Computed edits to a three-helix minibinder against ankyrin repeat and BTB (POZ) domain containing 1

The target was ankyrin repeat and BTB (POZ) domain containing 1, isoform CRA_a, from Rodentia; the sequence used may be one domain of it.

Target sequence: MALAAALISASVWLTPASSATSDYFRALLDDHFRESEEPVASGDPPVVTLHDISPDIFTHVLYYVYSDHTELPPELAYDVLSVADMYLLPGLKRLCGRSLAQLLEEDSVVGVWRIAKLFRLARLEDQCTEYMAKVIEKLVEREDFVEAVREEAAAVAARQETDSIPLVDDIRFHVASTVQTYSAIEEAQQQLRALENLLVSIGLDC

Starting binder sequence: SMSKEERLQVMLELFRERFRRRKNSGVSDERLVAYFLKFLVRRKEKGMPNSDLQAMVEVVKDVLEEN

Structure prediction before any mutation:
């Protein structure tokens, strides 16, 4: 593992085709080579140790750097995003966010929204609340969405801001702002009523 | 289909109706404005055009002047 990771890091460092890597990440790889300090006369290859990055996750990071495109499996998106955030790789964070946005479904949107908030991905967060608005009449029946609303309400109460739940405000905005036809106005009002009914049923007045 | 201006007017009317309902339910004008300002900042950060934001400001001013 450590030797294979060292050889992969050396190969990436030596390739001129990489174009999307942050200066910080390249400096990190360079420092690992210098810390090796293996004598040239020894005949043994130098050993480079990479700290605490899973080989699978590191391989995805290197593949992005080399290939300049990504199709991240959803099950790996959180881990790759975590590495991109830790090592200040904003291009990779953006690509992770774009990959996650393409996977939005009724059963995944709350989970993706939580990731967007955790990593402060404002565009992804807004894409999640836009999707939630489109399916809000079904979403209010889902326990994961109800729990997300309760969690946000509790966080607002802890900050003594009892009127403004950002999740709810964003959904209302998207319902209202994306009406495309006159016949859709009644549908938008039904969507707002479904959200209001949920809020009342869980004791929220917002 | 609706023009961009027509879509804006529908959004403003739905927002006006909600804002009016909150005022009529007893929320103080001070709290309504505080909520609205936080909402504006959030939408500005997410890329809403200043002209649309100003239109929303005018809606809020209109509702607060209703008595």
């Amino acid at each position: 593992m450590a030797l294979a990771a060292a050889l992969i890091s050396a190969s990436v460092w030596l390739t001129p085709a990489s174009s999307a890597t942050s200066d910080y990440f390249r400096a990190l790889l360079d420092d690992h080579f210098r810390e090796s300090e293996e004598p040239v006369a020894s005949g043994d290859p130098p050993v480079v140790t990479l700290h605490d990055i899973s080989p699978d996750i590191f391989t995805h990071v290197l593949y992005y750097v080399y290939s300049d495109h990504t199709e991240l499996p959803p099950e790996l998106a959180y881990d790759v995003l975590s590495v991109a955030d830790m090592y200040l790789l904003p291009g990779l964070k953006r690509l992770c966010g774009r990959s996650l946005a393409q996977l939005l479904e009724e059963d995944s949107v709350v989970g993706v929204w939580r990731i967007a908030k955790l990593f402060r991905l404002a565009r992804l967060e807004d894409q999640c609340t836009e999707y939630m608005a489109k399916v809000i009449e079904k979403l209010v029946e889902r326990e994961d969405f109800v729990e997300a609303v309760r969690e946000e309400a509790a966080a607002v109460a802890a900050r003594q801001e009892t009127d403004s739940i950002p999740l709810v405000d964003d959904i209302r905005f998207h319902v209202a702002s994306t009406v495309q036809t006159y016949s859709a106005i009644e549908e938008a009002q039904q969507q707002l009523r479904a959200l209001e009914n949920l809020l009342v049923s869980i004791g929220l007045d917002c | 289909s609706m023009s961009k201006e027509e879509r804006l007017q529908v959004m403003l009317e739905l927002f006006r109706e909600r804002f009016r309902r909150r005022k009529n339910s007893g929320v103080s004008d001070e709290r309504l404005v505080a909520y609205f300002l936080k909402f504006l900042v959030r939408r500005k950060e997410k890329g809403m055009p200043n002209s649309d934001l100003q239109a929303m400001v005018e809606v809020v001013k209109d509702v607060l002047e209703e008595n």

Every structure, contact and ranking described here was computed by a model, and none was measured in an experiment.

The first mutant carried a single edit, K38->R, in helix 2 of the binder. In the starting design, K38 had no steady contact with the target. The mutant ranked better than the starting design and became the best design so far. The new R38 formed a salt bridge with target E161 and packed against target T162 and S164. Two contacts with target D126 were lost nearby, the salt bridge from binder R43 and the packing of binder K46. Arginine keeps lysine's positive charge on a larger head group, which probably helped it engage the acidic E161.

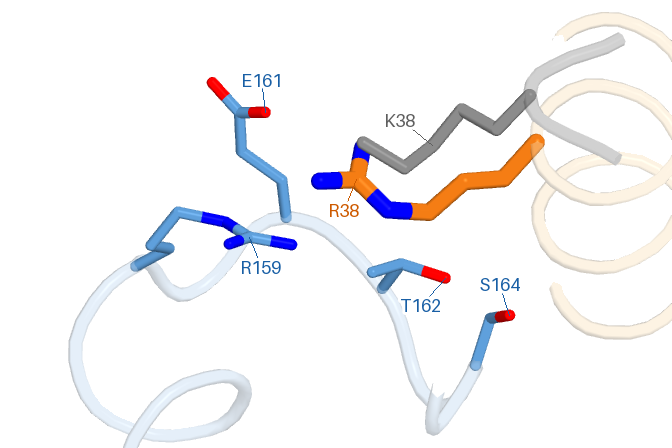
Close-up of the K38->R edit, with the old side chain in gray, the new one in orange and target residues R159, E161, T162 and S164 in blue. Throughout, dashed lines are the polar contacts of just the one model drawn; the discussion ignores those that don't recur across predictions.

The next mutant combined E17->D in helix 1 with R31->E in helix 2. Binder E17 had only grazed target Q189, while binder R31 held salt bridges with target D163 and D205. The pair was predicted to weaken binding greatly, and neither edit was kept. D17 had no steady contact, and E31 made only a slight one with target T162. Placing a negative charge near two target acids is a likely cause, although the edits were not tested separately. New contacts from binder R43 and K46 to target D126 and E125 did not make up for the change.

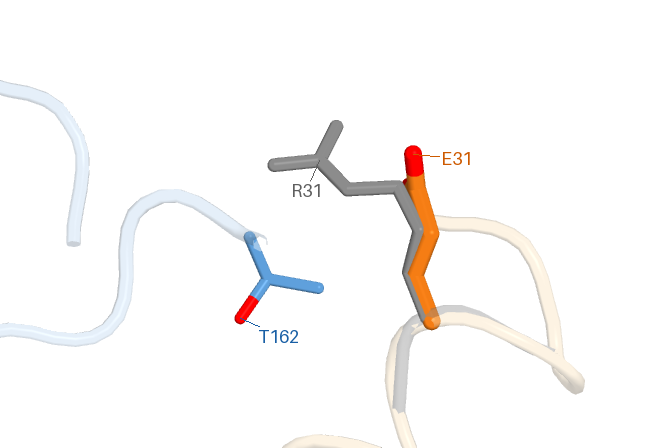
Close-up of the R31->E edit, with target residue T162 drawn.

Another mutant joined V10->A in helix 1 to Y35->L in helix 2. Binder V10 packed against target V179 and I185; binder Y35 packed against target S164 and D169 and hydrogen-bonded to D169. This mutant ranked worse, so the best design so far stayed as it was. A10 kept only a light touch on V179, and L35 still packed on S164 but no longer reached D169. The smaller alanine and the loss of tyrosine's polar group may each have contributed; the result cannot be divided between them.

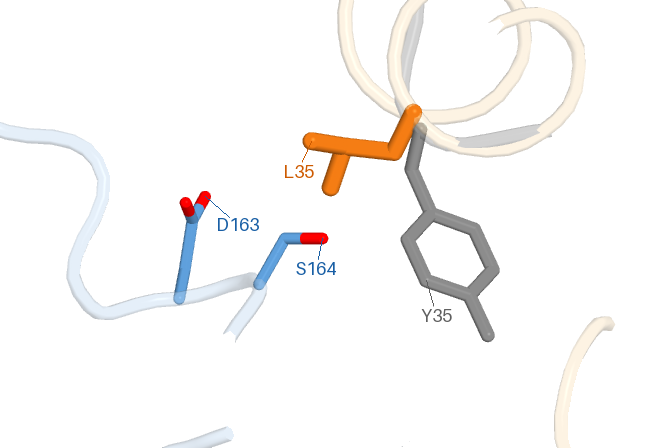
Close-up of the Y35->L edit, with target residues D163 and S164 drawn.

Position 10 was edited again, this time V10->K, together with R31->L. The contacts at stake were the packing of binder V10 on target V179 and I185 and the salt bridges of binder R31 with target D163 and D205. Binding was predicted to be far weaker, and both edits were dropped. The model could not place this mutant reliably, so no new contacts can be described. A plausible reading is that lysine put a charge where a nonpolar side chain had packed, while leucine could not pair with the two acids.

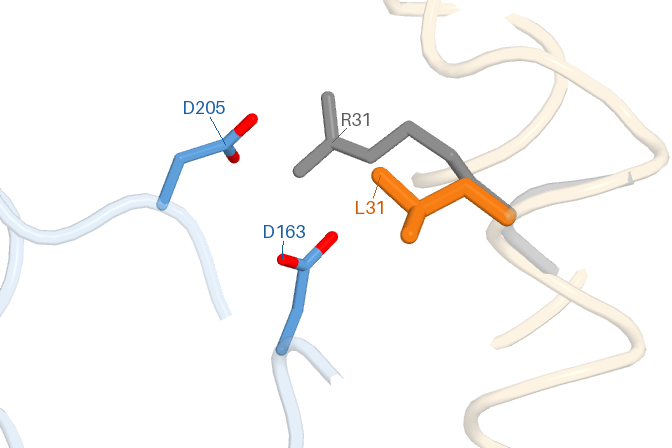
Close-up of the R31->L edit, with target residues D163 and D205 drawn.

A single edit, R43->M, followed in helix 2. Binder R43 had formed a salt bridge with target D170 and packed on target F173. The mutant ranked about level with the best design so far, which was retained. M43 kept the packing on F173 and added packing on target D169, but the salt bridge was gone. Elsewhere, binder K46 gained a salt bridge with target D126. That new charge pair, along with the retained nonpolar packing, may have offset the lost one.

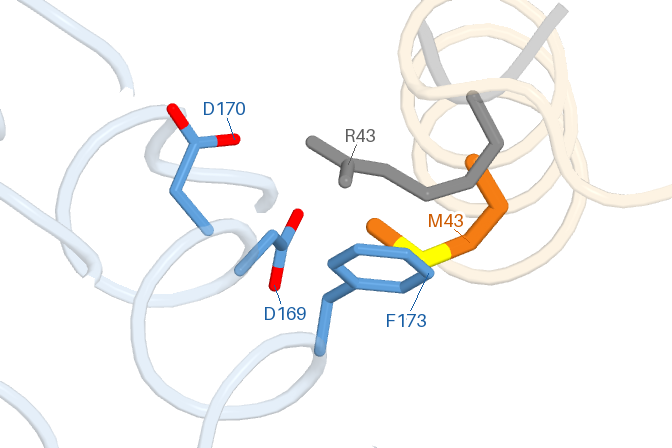
Close-up of the R43->M edit, with target residues D169, D170 and F173 drawn.

The E6->N mutant changed one residue in helix 1, where binder E6 hydrogen-bonded to target Y182. It ranked worse, and E6 was kept. Yet N6 still hydrogen-bonded to Y182, and binder R43 and K46 gained salt bridges with target D126 and E125. Binder L14 lost its packing on target Q189, and binder R38 lost its packing on S164. Asparagine lacks glutamate's negative charge, which may matter here, but the contacts alone do not explain the drop.

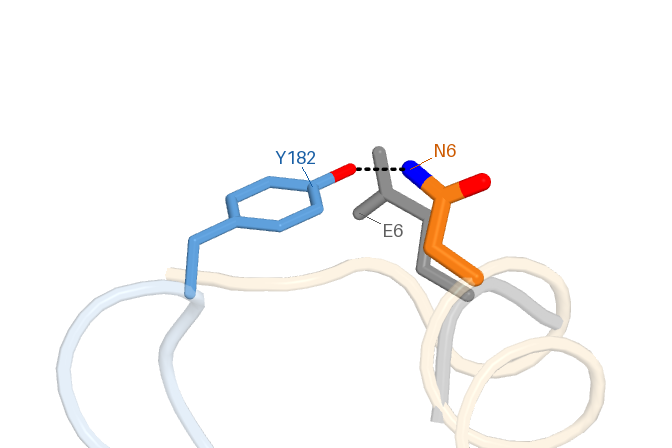
Close-up of the E6->N edit, with target residue Y182 drawn.

In the following mutant, E6->R was paired with Y35->F. Binder E6 contributed its hydrogen bond to target Y182, and binder Y35 its packing on target S164 and D169 plus a hydrogen bond to D169. The predicted loss of binding was large, and the best design so far was unchanged. R6 only brushed Y182. F35 kept the packing on both target residues but not the hydrogen bond, as expected for a ring without a hydroxyl. The reversed charge at position 6 may also have hurt, and the two effects cannot be separated.

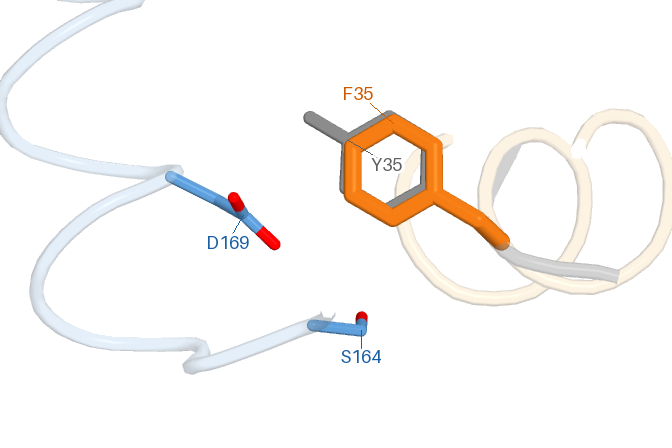
Close-up of the Y35->F edit, with target residues S164 and D169 drawn.

M2->K, in the loop before helix 1, was then tried with R42->E in helix 2. Binder M2 packed on target Q180, T181 and Y182 and shared a backbone-to-backbone hydrogen bond with Q180. Binder R42 formed salt bridges with target E125 and D170 and packed on P166 and D170. This mutant ranked far worse and was set aside. Its pose was too uncertain for any new contact to be trusted. At position 42, a glutamate would probably repel the acids that arginine had paired with; the share due to K2 is unknown.

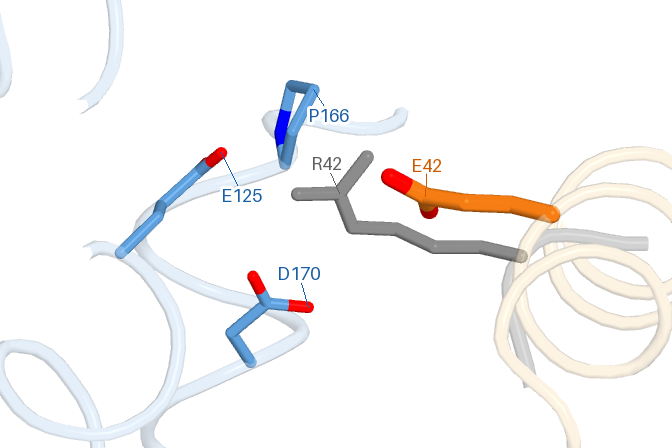
Close-up of the R42->E edit, with target residues E125, P166 and D170 drawn.

Two arginines were edited together in the next mutant, R22->K in helix 1 and R38->N in helix 2. Binder R22 had a salt bridge with target D205 and packed on target C206, while binder R38 had its salt bridge with E161 and its packing on T162 and S164. Binding was predicted to weaken greatly, and both arginines stayed. K22 paired with target D163 instead and lost its contact with C206. N38 had no steady contact at all, which fits the loss of a long, charged side chain. How much each edit cost is not known.

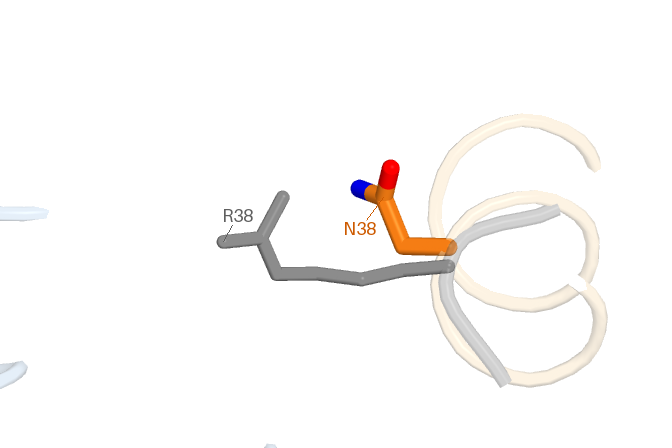
Close-up of the R38->N edit, where no target residue is close enough to be drawn.

Position 2 returned as M2->L, accompanied by N50->Q in helix 3. Binder M2 made the packing and backbone contacts already described, and binder N50 had no steady contact. The mutant ranked better, and both edits were carried forward. L2 repeated every listed contact of M2, with Q180, T181 and Y182, and Q50 remained without contact. Binder L14 lost its packing on target Q189. Leucine preserved the nonpolar character of the position, but the contacts do not show why the design improved, or which edit was responsible.

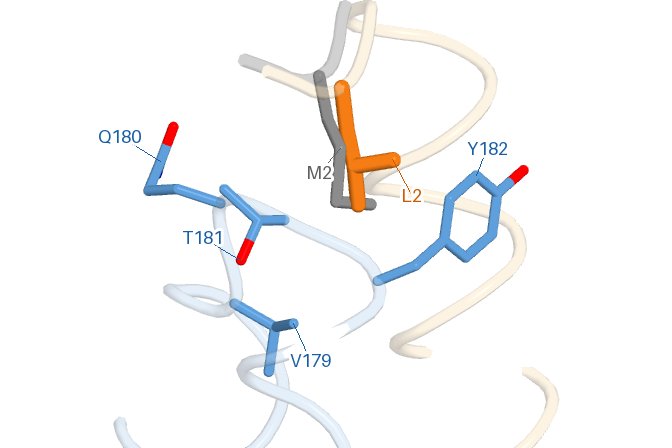
Close-up of the M2->L edit, with target residues V179, Q180, T181 and Y182 drawn.

The next pair, F36->L and F39->Y, lay in helix 2. Binder F36 had no steady contact with the target, and binder F39 packed on target D169. Their combination was predicted to strengthen binding and became the best design so far. The listed contacts did not change: L36 touched nothing steadily, and Y39 packed on D169. Tyrosine keeps the aromatic ring and adds a polar group, which may suit a place beside an acid, though the gain cannot be assigned to either edit.

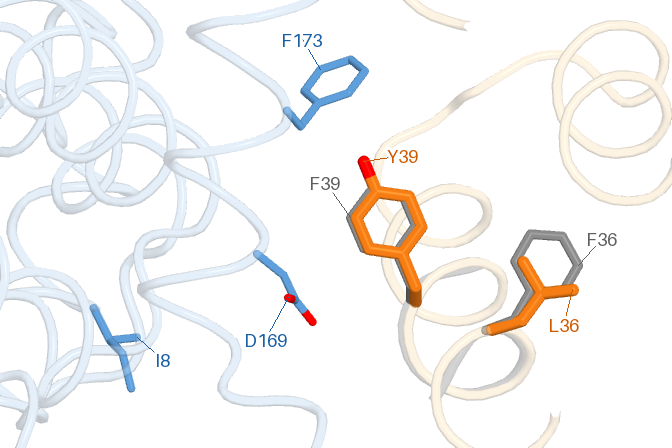
Close-up of the F39->Y and F36->L edits, with target residues I8, D169 and F173 drawn.

S25->K in helix 1 was combined with V57->I in helix 3. Neither binder residue had a steady target contact beforehand. The mutant ranked about the same, and the best design so far was left alone. K25 formed a new salt bridge with target E196, while I57 still touched nothing. Binder E17 lost its hydrogen bond to target Q189, which may have balanced the new charge pair.

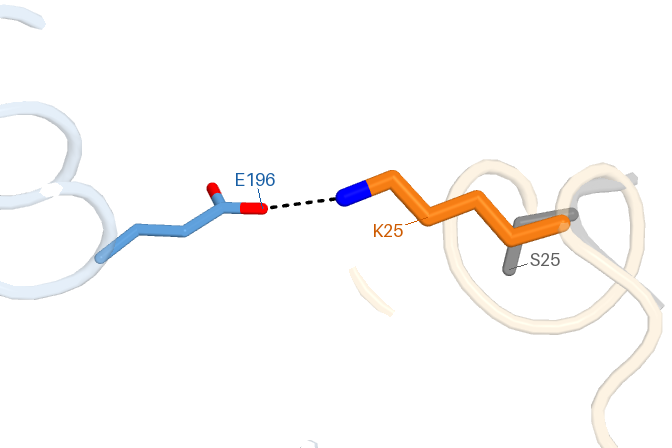
Close-up of the S25->K edit, with target residue E196 drawn.

R7->G in helix 1 and R38->M in helix 2 came next. Binder R7 lightly touched target V179 and Q180; binder R38 packed on target E161 and S164 and held its salt bridge with E161. The mutant ranked far worse, and neither edit was adopted. G7 lost its contact, M38 only skimmed target Q160, T162 and S164, and the whole binder shifted on the target. Methionine has no charge to pair with E161, a likely part of the loss, but glycine's contribution was not isolated.

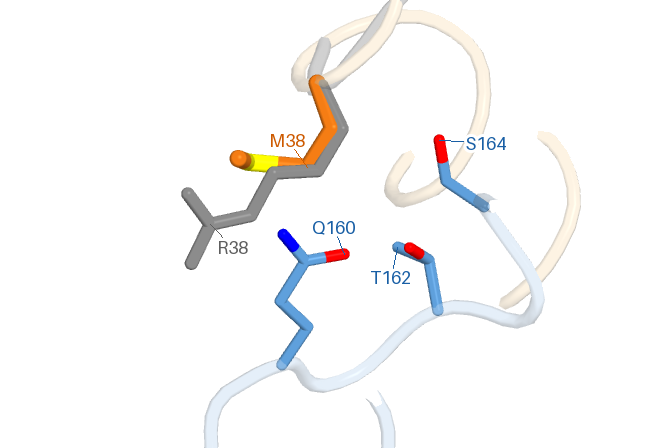
Close-up of the R38->M edit, with target residues Q160, T162 and S164 drawn.

R31->F was joined to R43->K, both in helix 2. Binder R31 held its salt bridges with target D163 and D205, and binder R43 paired with target D170 while packing on D170 and F173. Predicted binding fell sharply, and the two arginines were retained. F31 packed on target T162 and D163 without any salt bridge, whereas K43 kept both the pairing with D170 and the packing on F173. The pose moved, and binder R38 lost its contacts with E161. The uncharged residue at position 31 is the likelier problem, but this remains an inference.

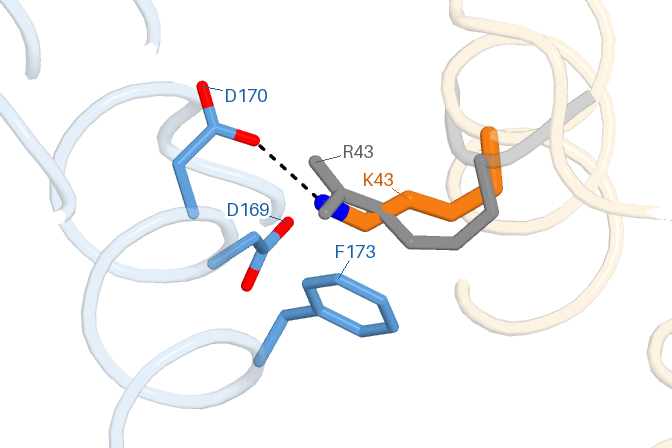
Close-up of the R43->K edit, with target residues D169, D170 and F173 drawn.

The last mutant carried E6->D and R18->Y, both in helix 1. Binder E6 now only grazed target Y182, and binder R18 packed on target R172 despite their like charges. It ranked about the same, so neither edit was taken up. D6 touched Y182 just as lightly, and Y18 packed on both R172 and C206. Binder Y35 gained a hydrogen bond to R172, but R38 lost its salt bridge with E161. Removing the like charge may have helped and that loss may have cancelled it.

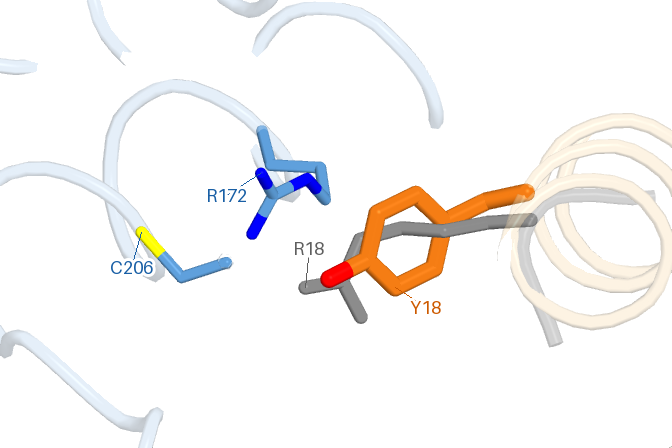
Close-up of the R18->Y edit, with target residues R172 and C206 drawn.

The best design overall was therefore the one carrying K38->R, M2->L, N50->Q, F36->L and F39->Y. It ranked far better than the starting design, and its interface was predicted with confidence.

Final binder sequence: SLSKEERLQVMLELFRERFRRRKNSGVSDERLVAYLLRYLVRRKEKGMPQSDLQAMVEVVKDVLEEN

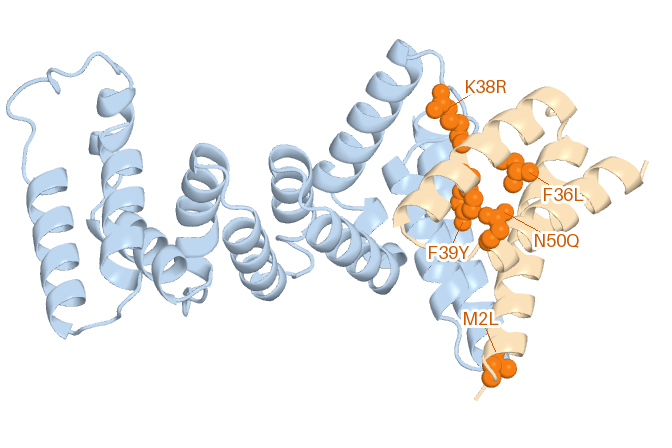
The whole final complex, with the target in pale blue, the binder in pale orange and the side chains that differ from the start as orange spheres.

The predictions favor a binder that meets this target's acidic residues with positive charge. Binder R38, facing target E161, has the clearest support: lysine to arginine helped on its own, while asparagine and methionine appeared only in mutants that ranked far worse. Binder R31, facing D163 and D205, is best left as arginine, since glutamate, leucine and phenylalanine all came with large losses, though always beside a second edit. Binder R22 and R42 also pair with acids, and the mutants that changed them fared badly, again in combination. Position 43 is more forgiving: methionine alone was neutral.

Nonpolar side chains suit binder position 2, against Q180, T181 and Y182, and position 10, against V179 and I185. Valine is favored over alanine or lysine at position 10, with the caution that both were tested in pairs. Tyrosine looks best at position 35, where it packs and hydrogen-bonds to D169, and an aromatic residue fits at position 39. At position 6 an acid seems preferable, since asparagine alone ranked worse and aspartate came with no clear change. What to avoid, above all, is negative charge facing the target's acids, lysine in the nonpolar contacts, and the loss of the arginines that hold helix 2 in place.